Side-chain choices for a nanobody against a Pedobacter glyoxalase-family protein

The nanobody covers a helix on its target, together with nearby strands and loops, a surface where hydrophobic side chains lie among charged ones. The target is a glyoxalase/fosfomycin resistance/dioxygenase domain-containing protein from Pedobacter, and the sequence may represent just one domain. Every structure and outcome described here is a computational prediction, and none comes from an assay.

Target sequence: MSNVIRYASVYIQNETESISFYTQYLKFTFCENVKLGVDEEWWILRKDERAETGIILIKLSTKALSKSTLILHTHDCILAYCRLREAGATELSTPLYSSLGLSFSFYDPNGNKIMLLEERKYNDLEI

Starting nanobody: DVQLVESGGGLVQPGGSLRLSCAASESITDSNTMAWYRQGPGEQRELVAVILSGGRTNYADSVKGRFTISRDNAKNMVYLLMSNLRPEDTAVYYCNRNAKSPWGQGTQVTVSS

Residues are numbered sequentially along each chain, without an antibody numbering scheme. At the outset, the binder's CDR2 lies against the target helix bearing I78, C82, R85 and E86. Its framework meets target P95 and Y97, while CDR3 reaches D76, E118 and R120. Each variant is made from the current lead, initially the starting design, and compared with it.

Variant 1. R56Q, in CDR2, leaves predicted binding about the same. The binder's arginine forms a salt bridge with E86 on the target helix, whereas the neutral glutamine only grazes that residue. The bridge therefore seems to contribute little on balance. R56 is retained.

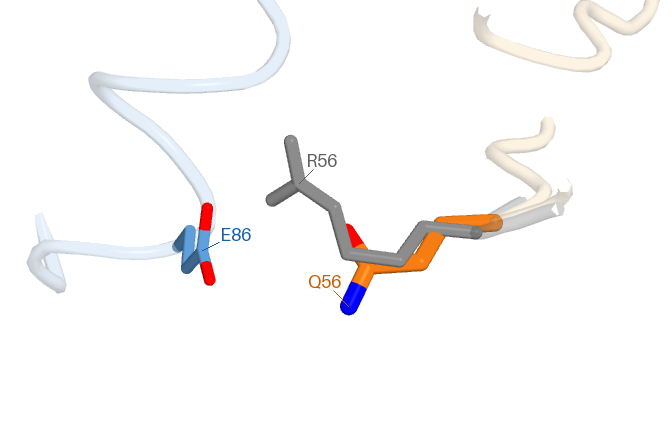
R56Q beside target E86, with the old side chain in gray, the new one in orange and the target in blue. Here and below, any dashes link polar atoms that lie close in one sampled model; only those that persist from model to model count as bonds in the text.

Variant 2. K100Y, in CDR3, brings a large predicted loss. The lysine pairs with target E118, although it also lies near the like-charged R120. With tyrosine, the complex cannot be modelled reliably. Losing the salt bridge, adding a bulky ring, or both could be responsible.

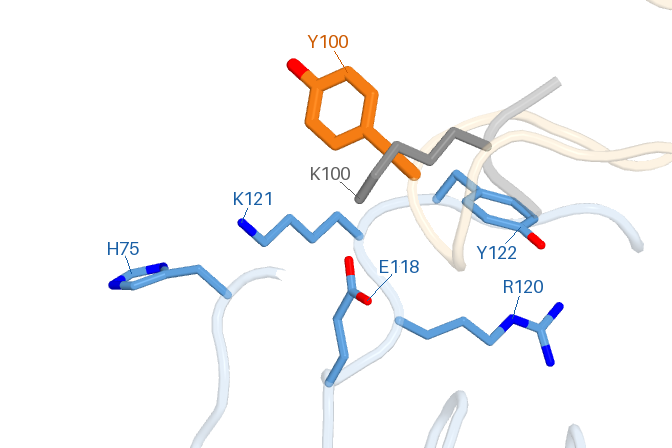
K100Y with target H75, E118, R120, K121 and Y122.

Variant 3. With N58I, in CDR2, predicted affinity is lower. The asparagine rests against target C82 and hydrogen-bonds to R85. Isoleucine touches both residues but has no polar group to make that bond, which suggests that nonpolar contact alone is a poor substitute here.

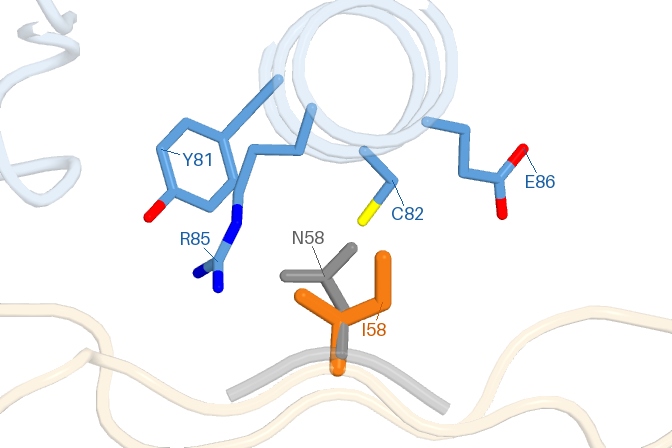
N58I with target Y81, C82, R85 and E86.

Variant 4. V50L, also in CDR2, makes predicted binding much weaker. The valine sits against I78 of the target helix, and its replacement leaves the binder's placement uncertain. Leucine is similarly hydrophobic but longer and differently branched, so the likely problem is fit.

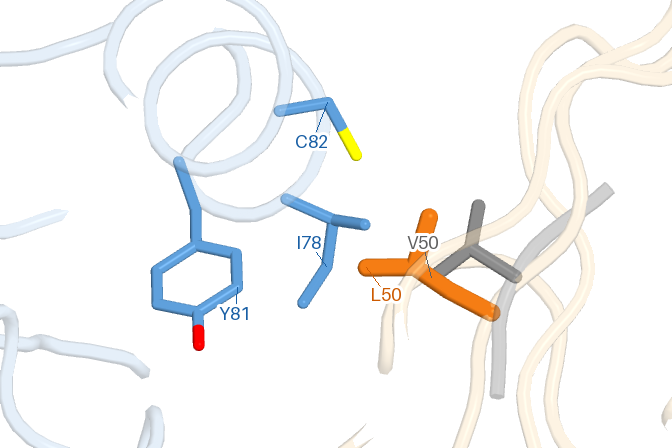
V50L with target I78, Y81 and C82.

Variant 5. A99Y, in CDR3, gives a predicted loss. The alanine lies against target Y97, and its backbone hydrogen-bonds to R120. The tyrosine keeps no consistent contact with the target, and binder K100 is no longer near R120. The larger side chain may shift this part of the loop away.

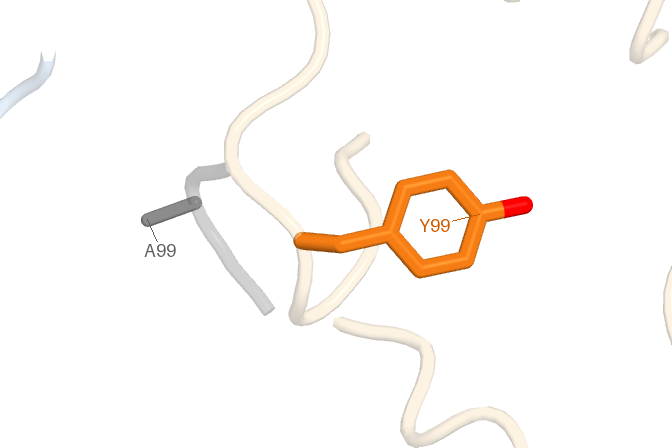
A99Y, with the old binder laid onto the new pose and no target residue close enough to be drawn.

Variant 6. Predicted affinity falls steeply with N58R. The asparagine's contacts with target C82 and R85 give way to a complex with no dependable arrangement. A long, positive side chain beside R85 plausibly causes repulsion or crowding.

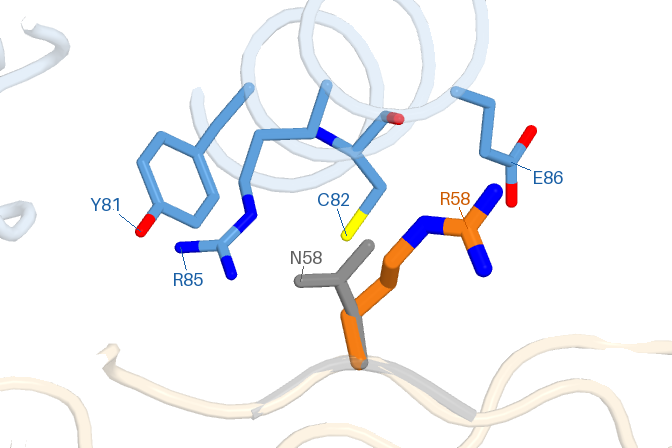
N58R laid onto the earlier design's pose, with target Y81, C82, R85 and E86.

Variant 7. L52K, in CDR2, produces a large predicted loss. The leucine covers target C82, and with lysine the binder finds no convincing orientation. Placing a charge against this nonpolar part of the helix is probably costly, since it would have to give up some of its surrounding water.

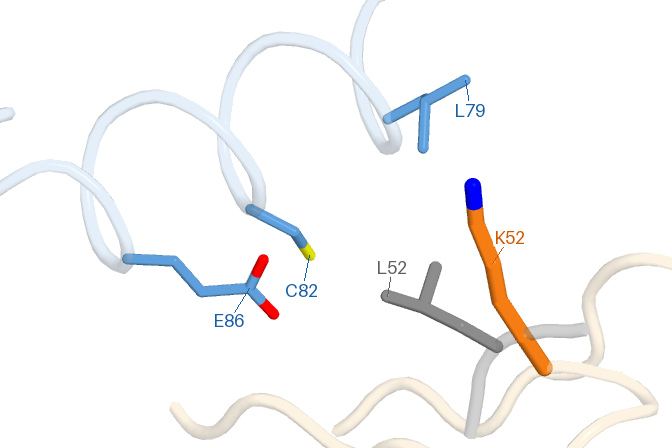
L52K laid onto the earlier design's pose, with target L79, C82 and E86.

Variant 8. N58E has little effect on predicted affinity. Glutamate keeps the contact with target C82 and turns the hydrogen bond to R85 into a salt bridge. Elsewhere, binder P102 meets target Y122, while A99 loses its backbone bond to R120 and K100 moves away from that arginine. These changes may offset one another, and the mutation is not kept.

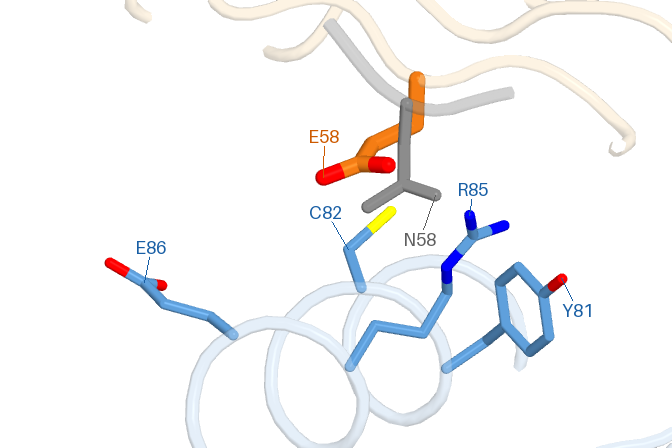
N58E with target Y81, C82, R85 and E86.

Variant 9. After N98E, in CDR3, predicted binding is essentially unchanged. A hydrogen bond to target D76 is replaced by two negative charges close together, normally an unfavorable exchange. Compensation may come from elsewhere: binder D1 hydrogen-bonds to target Y122, P102 rests against the same tyrosine, and K100 bonds to the backbone of H75 while leaving the vicinity of R120. N98 stays.

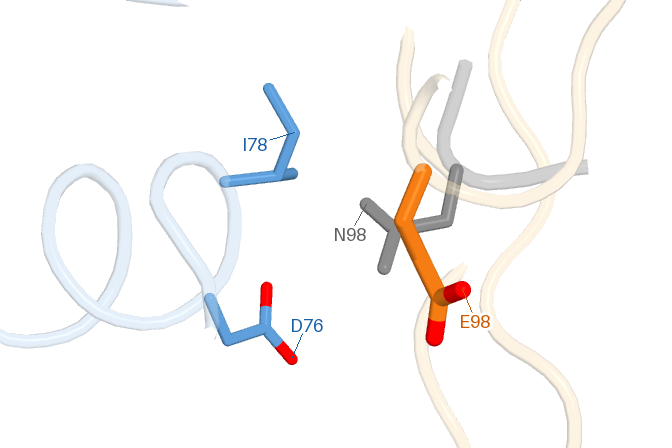
N98E with target D76 and I78.

Variant 10. Y59V, in CDR2, yields neither a predicted gain nor a loss. This position hydrogen-bonds to target R85 through its backbone, which valine does just as tyrosine did. Binder K64 is no longer close to the like-charged R85, without evident benefit. The current lead keeps Y59.

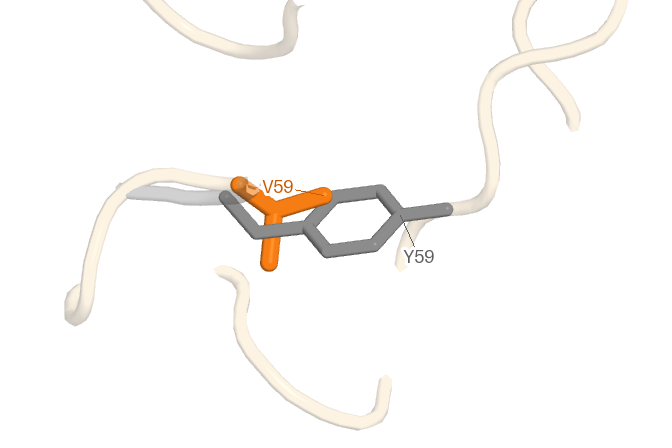
Y59V, with no target residue close enough to be drawn.

Variant 11. With L52Y, predicted binding is far weaker. Leucine's contact with target C82 is not replaced by any arrangement that can be trusted. Tyrosine is uncharged, unlike the earlier lysine, but its wide ring and polar tip may also be hard to accommodate against the helix.

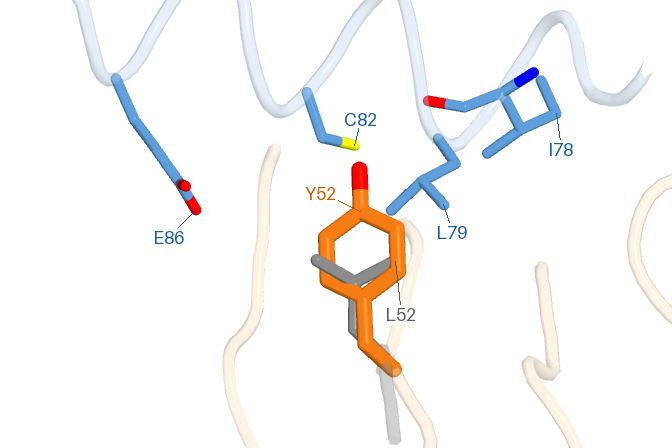
L52Y laid onto the earlier design's pose, with target I78, L79, C82 and E86.

Variant 12. A99F lowers predicted affinity sharply. Where alanine fits beside target Y97 and R120, phenylalanine leaves the whole binding geometry in doubt. Both aromatic replacements fare poorly, pointing to limited room, though the contacts do not explain why this one does worse than tyrosine.

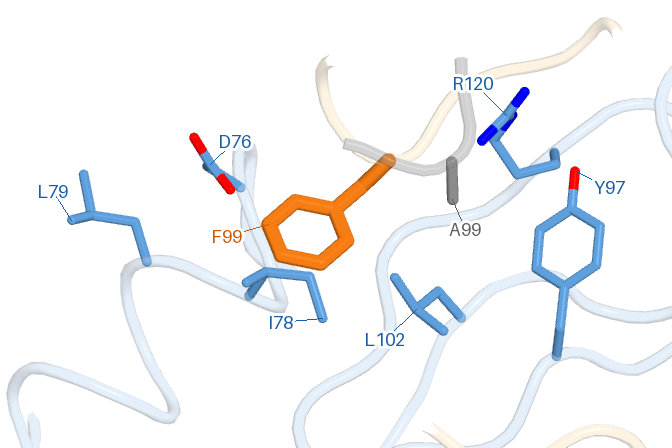
A99F laid onto the earlier design's pose, with target D76, I78, L79, Y97, L102 and R120.

Variant 13. N58H gives a predicted gain. Like asparagine, histidine lies against target C82, but it also touches E86 and hydrogen-bonds to it instead of R85. Binder K100 again moves away from R120. The compact, polar ring seems to combine packing with hydrogen bonding in a way that suits this end of the helix. This variant becomes the current lead.

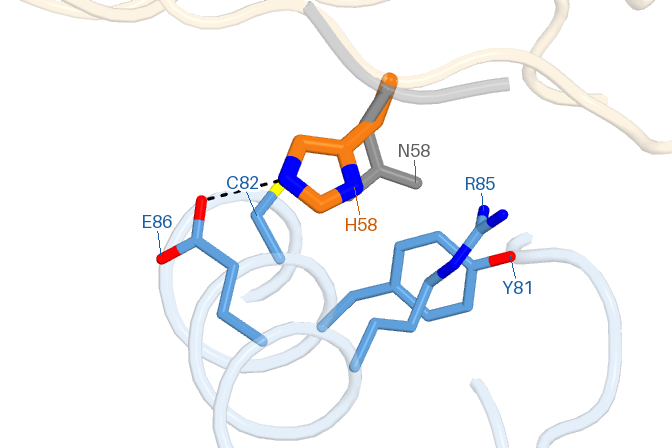
N58H with target Y81, C82, R85 and E86.

Variant 14. L52F, made with H58 in place, weakens predicted binding. Phenylalanine keeps leucine's contact with target C82 and reaches L79 as well, but binder V50 loses the contact it has with C82 in the current lead. The ring may gain its extra reach at a neighbor's expense. L52 is retained.

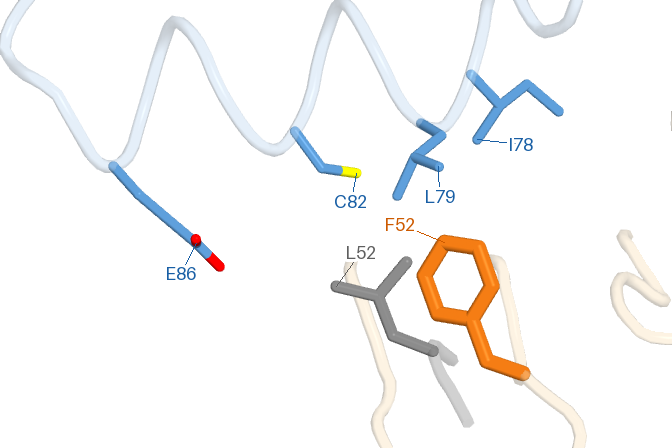
L52F with target I78, L79, C82 and E86.

Variant 15. P102N, in CDR3, leaves predicted affinity much as it was. The proline has no persistent contact with the target, and asparagine merely brushes target D124. The position appears peripheral, and the mutation is not carried forward.

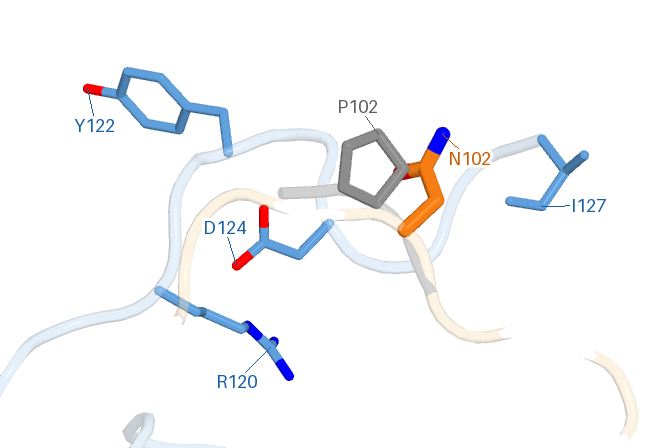
P102N with target R120, Y122, D124 and I127.

Variant 16. T33Y, in CDR1, brings a large predicted gain. Threonine scarcely reaches target I78, whereas tyrosine lies against both I78 and D76 and hydrogen-bonds to D76. Other contacts appear too: binder R45 against target Y97, E46 against L96, and a hydrogen bond from H58 to R85. The ring seems to fill unused space and help seat the wider interface. The variant, carrying both Y33 and H58, becomes the current lead.

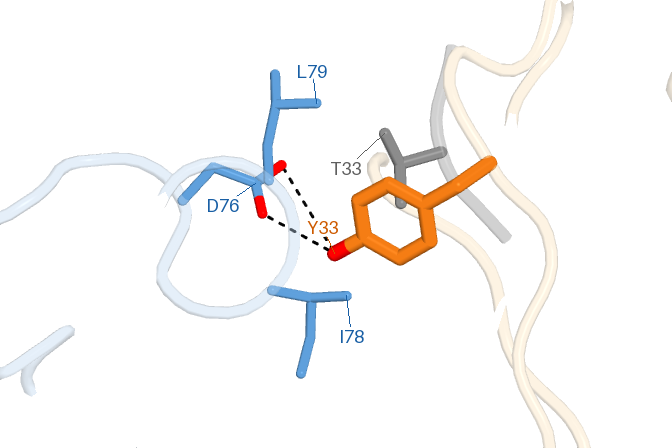
T33Y with target D76, I78 and L79.

Variant 17. Y33F makes predicted binding much weaker. Phenylalanine preserves the ring that meets target D76 and I78, yet no reliable complex emerges. Only the hydroxyl has been removed, so its hydrogen bond to D76 is probably central to the tyrosine's benefit. Y33 stays.

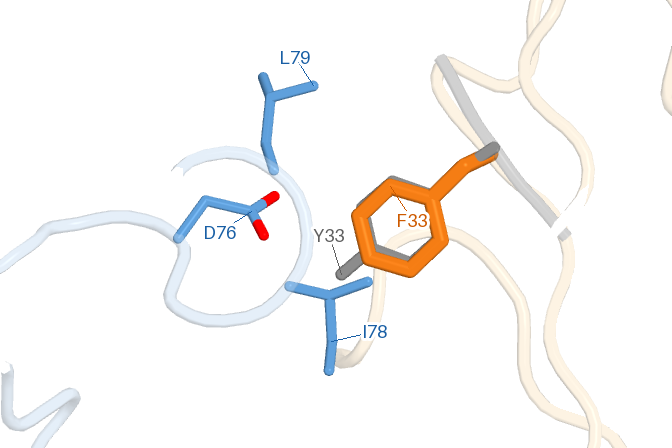
Y33F laid onto the earlier design's pose, with target D76, I78 and L79.

The best design overall is variant 16, which carries N58H and T33Y. Its predicted binding is much stronger than that of the starting nanobody, and its interface is modelled with confidence.

Final nanobody: DVQLVESGGGLVQPGGSLRLSCAASESITDSNYMAWYRQGPGEQRELVAVILSGGRTHYADSVKGRFTISRDNAKNMVYLLMSNLRPEDTAVYYCNRNAKSPWGQGTQVTVSS

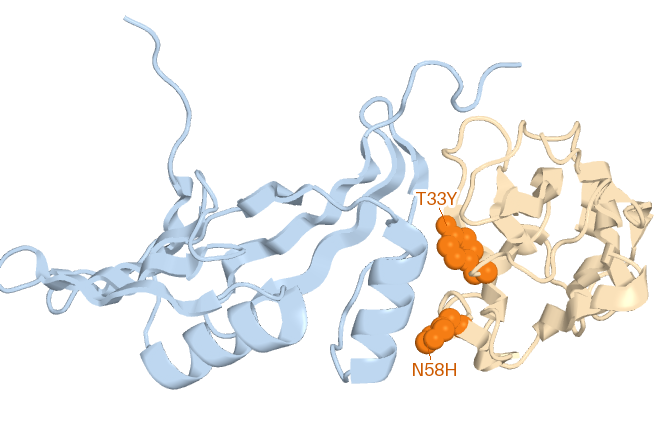
The final complex, with the target in pale blue, the binder in pale orange and the side chains that differ from the start as orange spheres.

The predictions favor a binder that covers the nonpolar face of the target helix and makes hydrogen bonds at either end. Near target D76 and I78, binder position 33 is best served by tyrosine, with its hydroxyl as well as its ring. Near C82, R85 and E86, histidine is the best residue tried at position 58. Asparagine and glutamate are tolerated there, while isoleucine and especially arginine are disfavored. Between these sites, the modest aliphatic side chains of binder V50 and L52 suit target I78 and C82.

The binder's framework completes the modelled interface, with Y37, Q44 through L47, and W103 covering target I78, Y81 and P95 through Y97, although these positions were not varied. In CDR3, the predictions favor keeping K100 opposite target E118 and a small residue at 99, even though A99 makes no steady contact in the final model. Binder positions 56, 59, 98 and 102 each accept the one replacement tried. The changes to avoid are leucine at 50, lysine or an aromatic ring at 52, an aromatic ring at 99, tyrosine at 100, and removal of the hydroxyl at 33.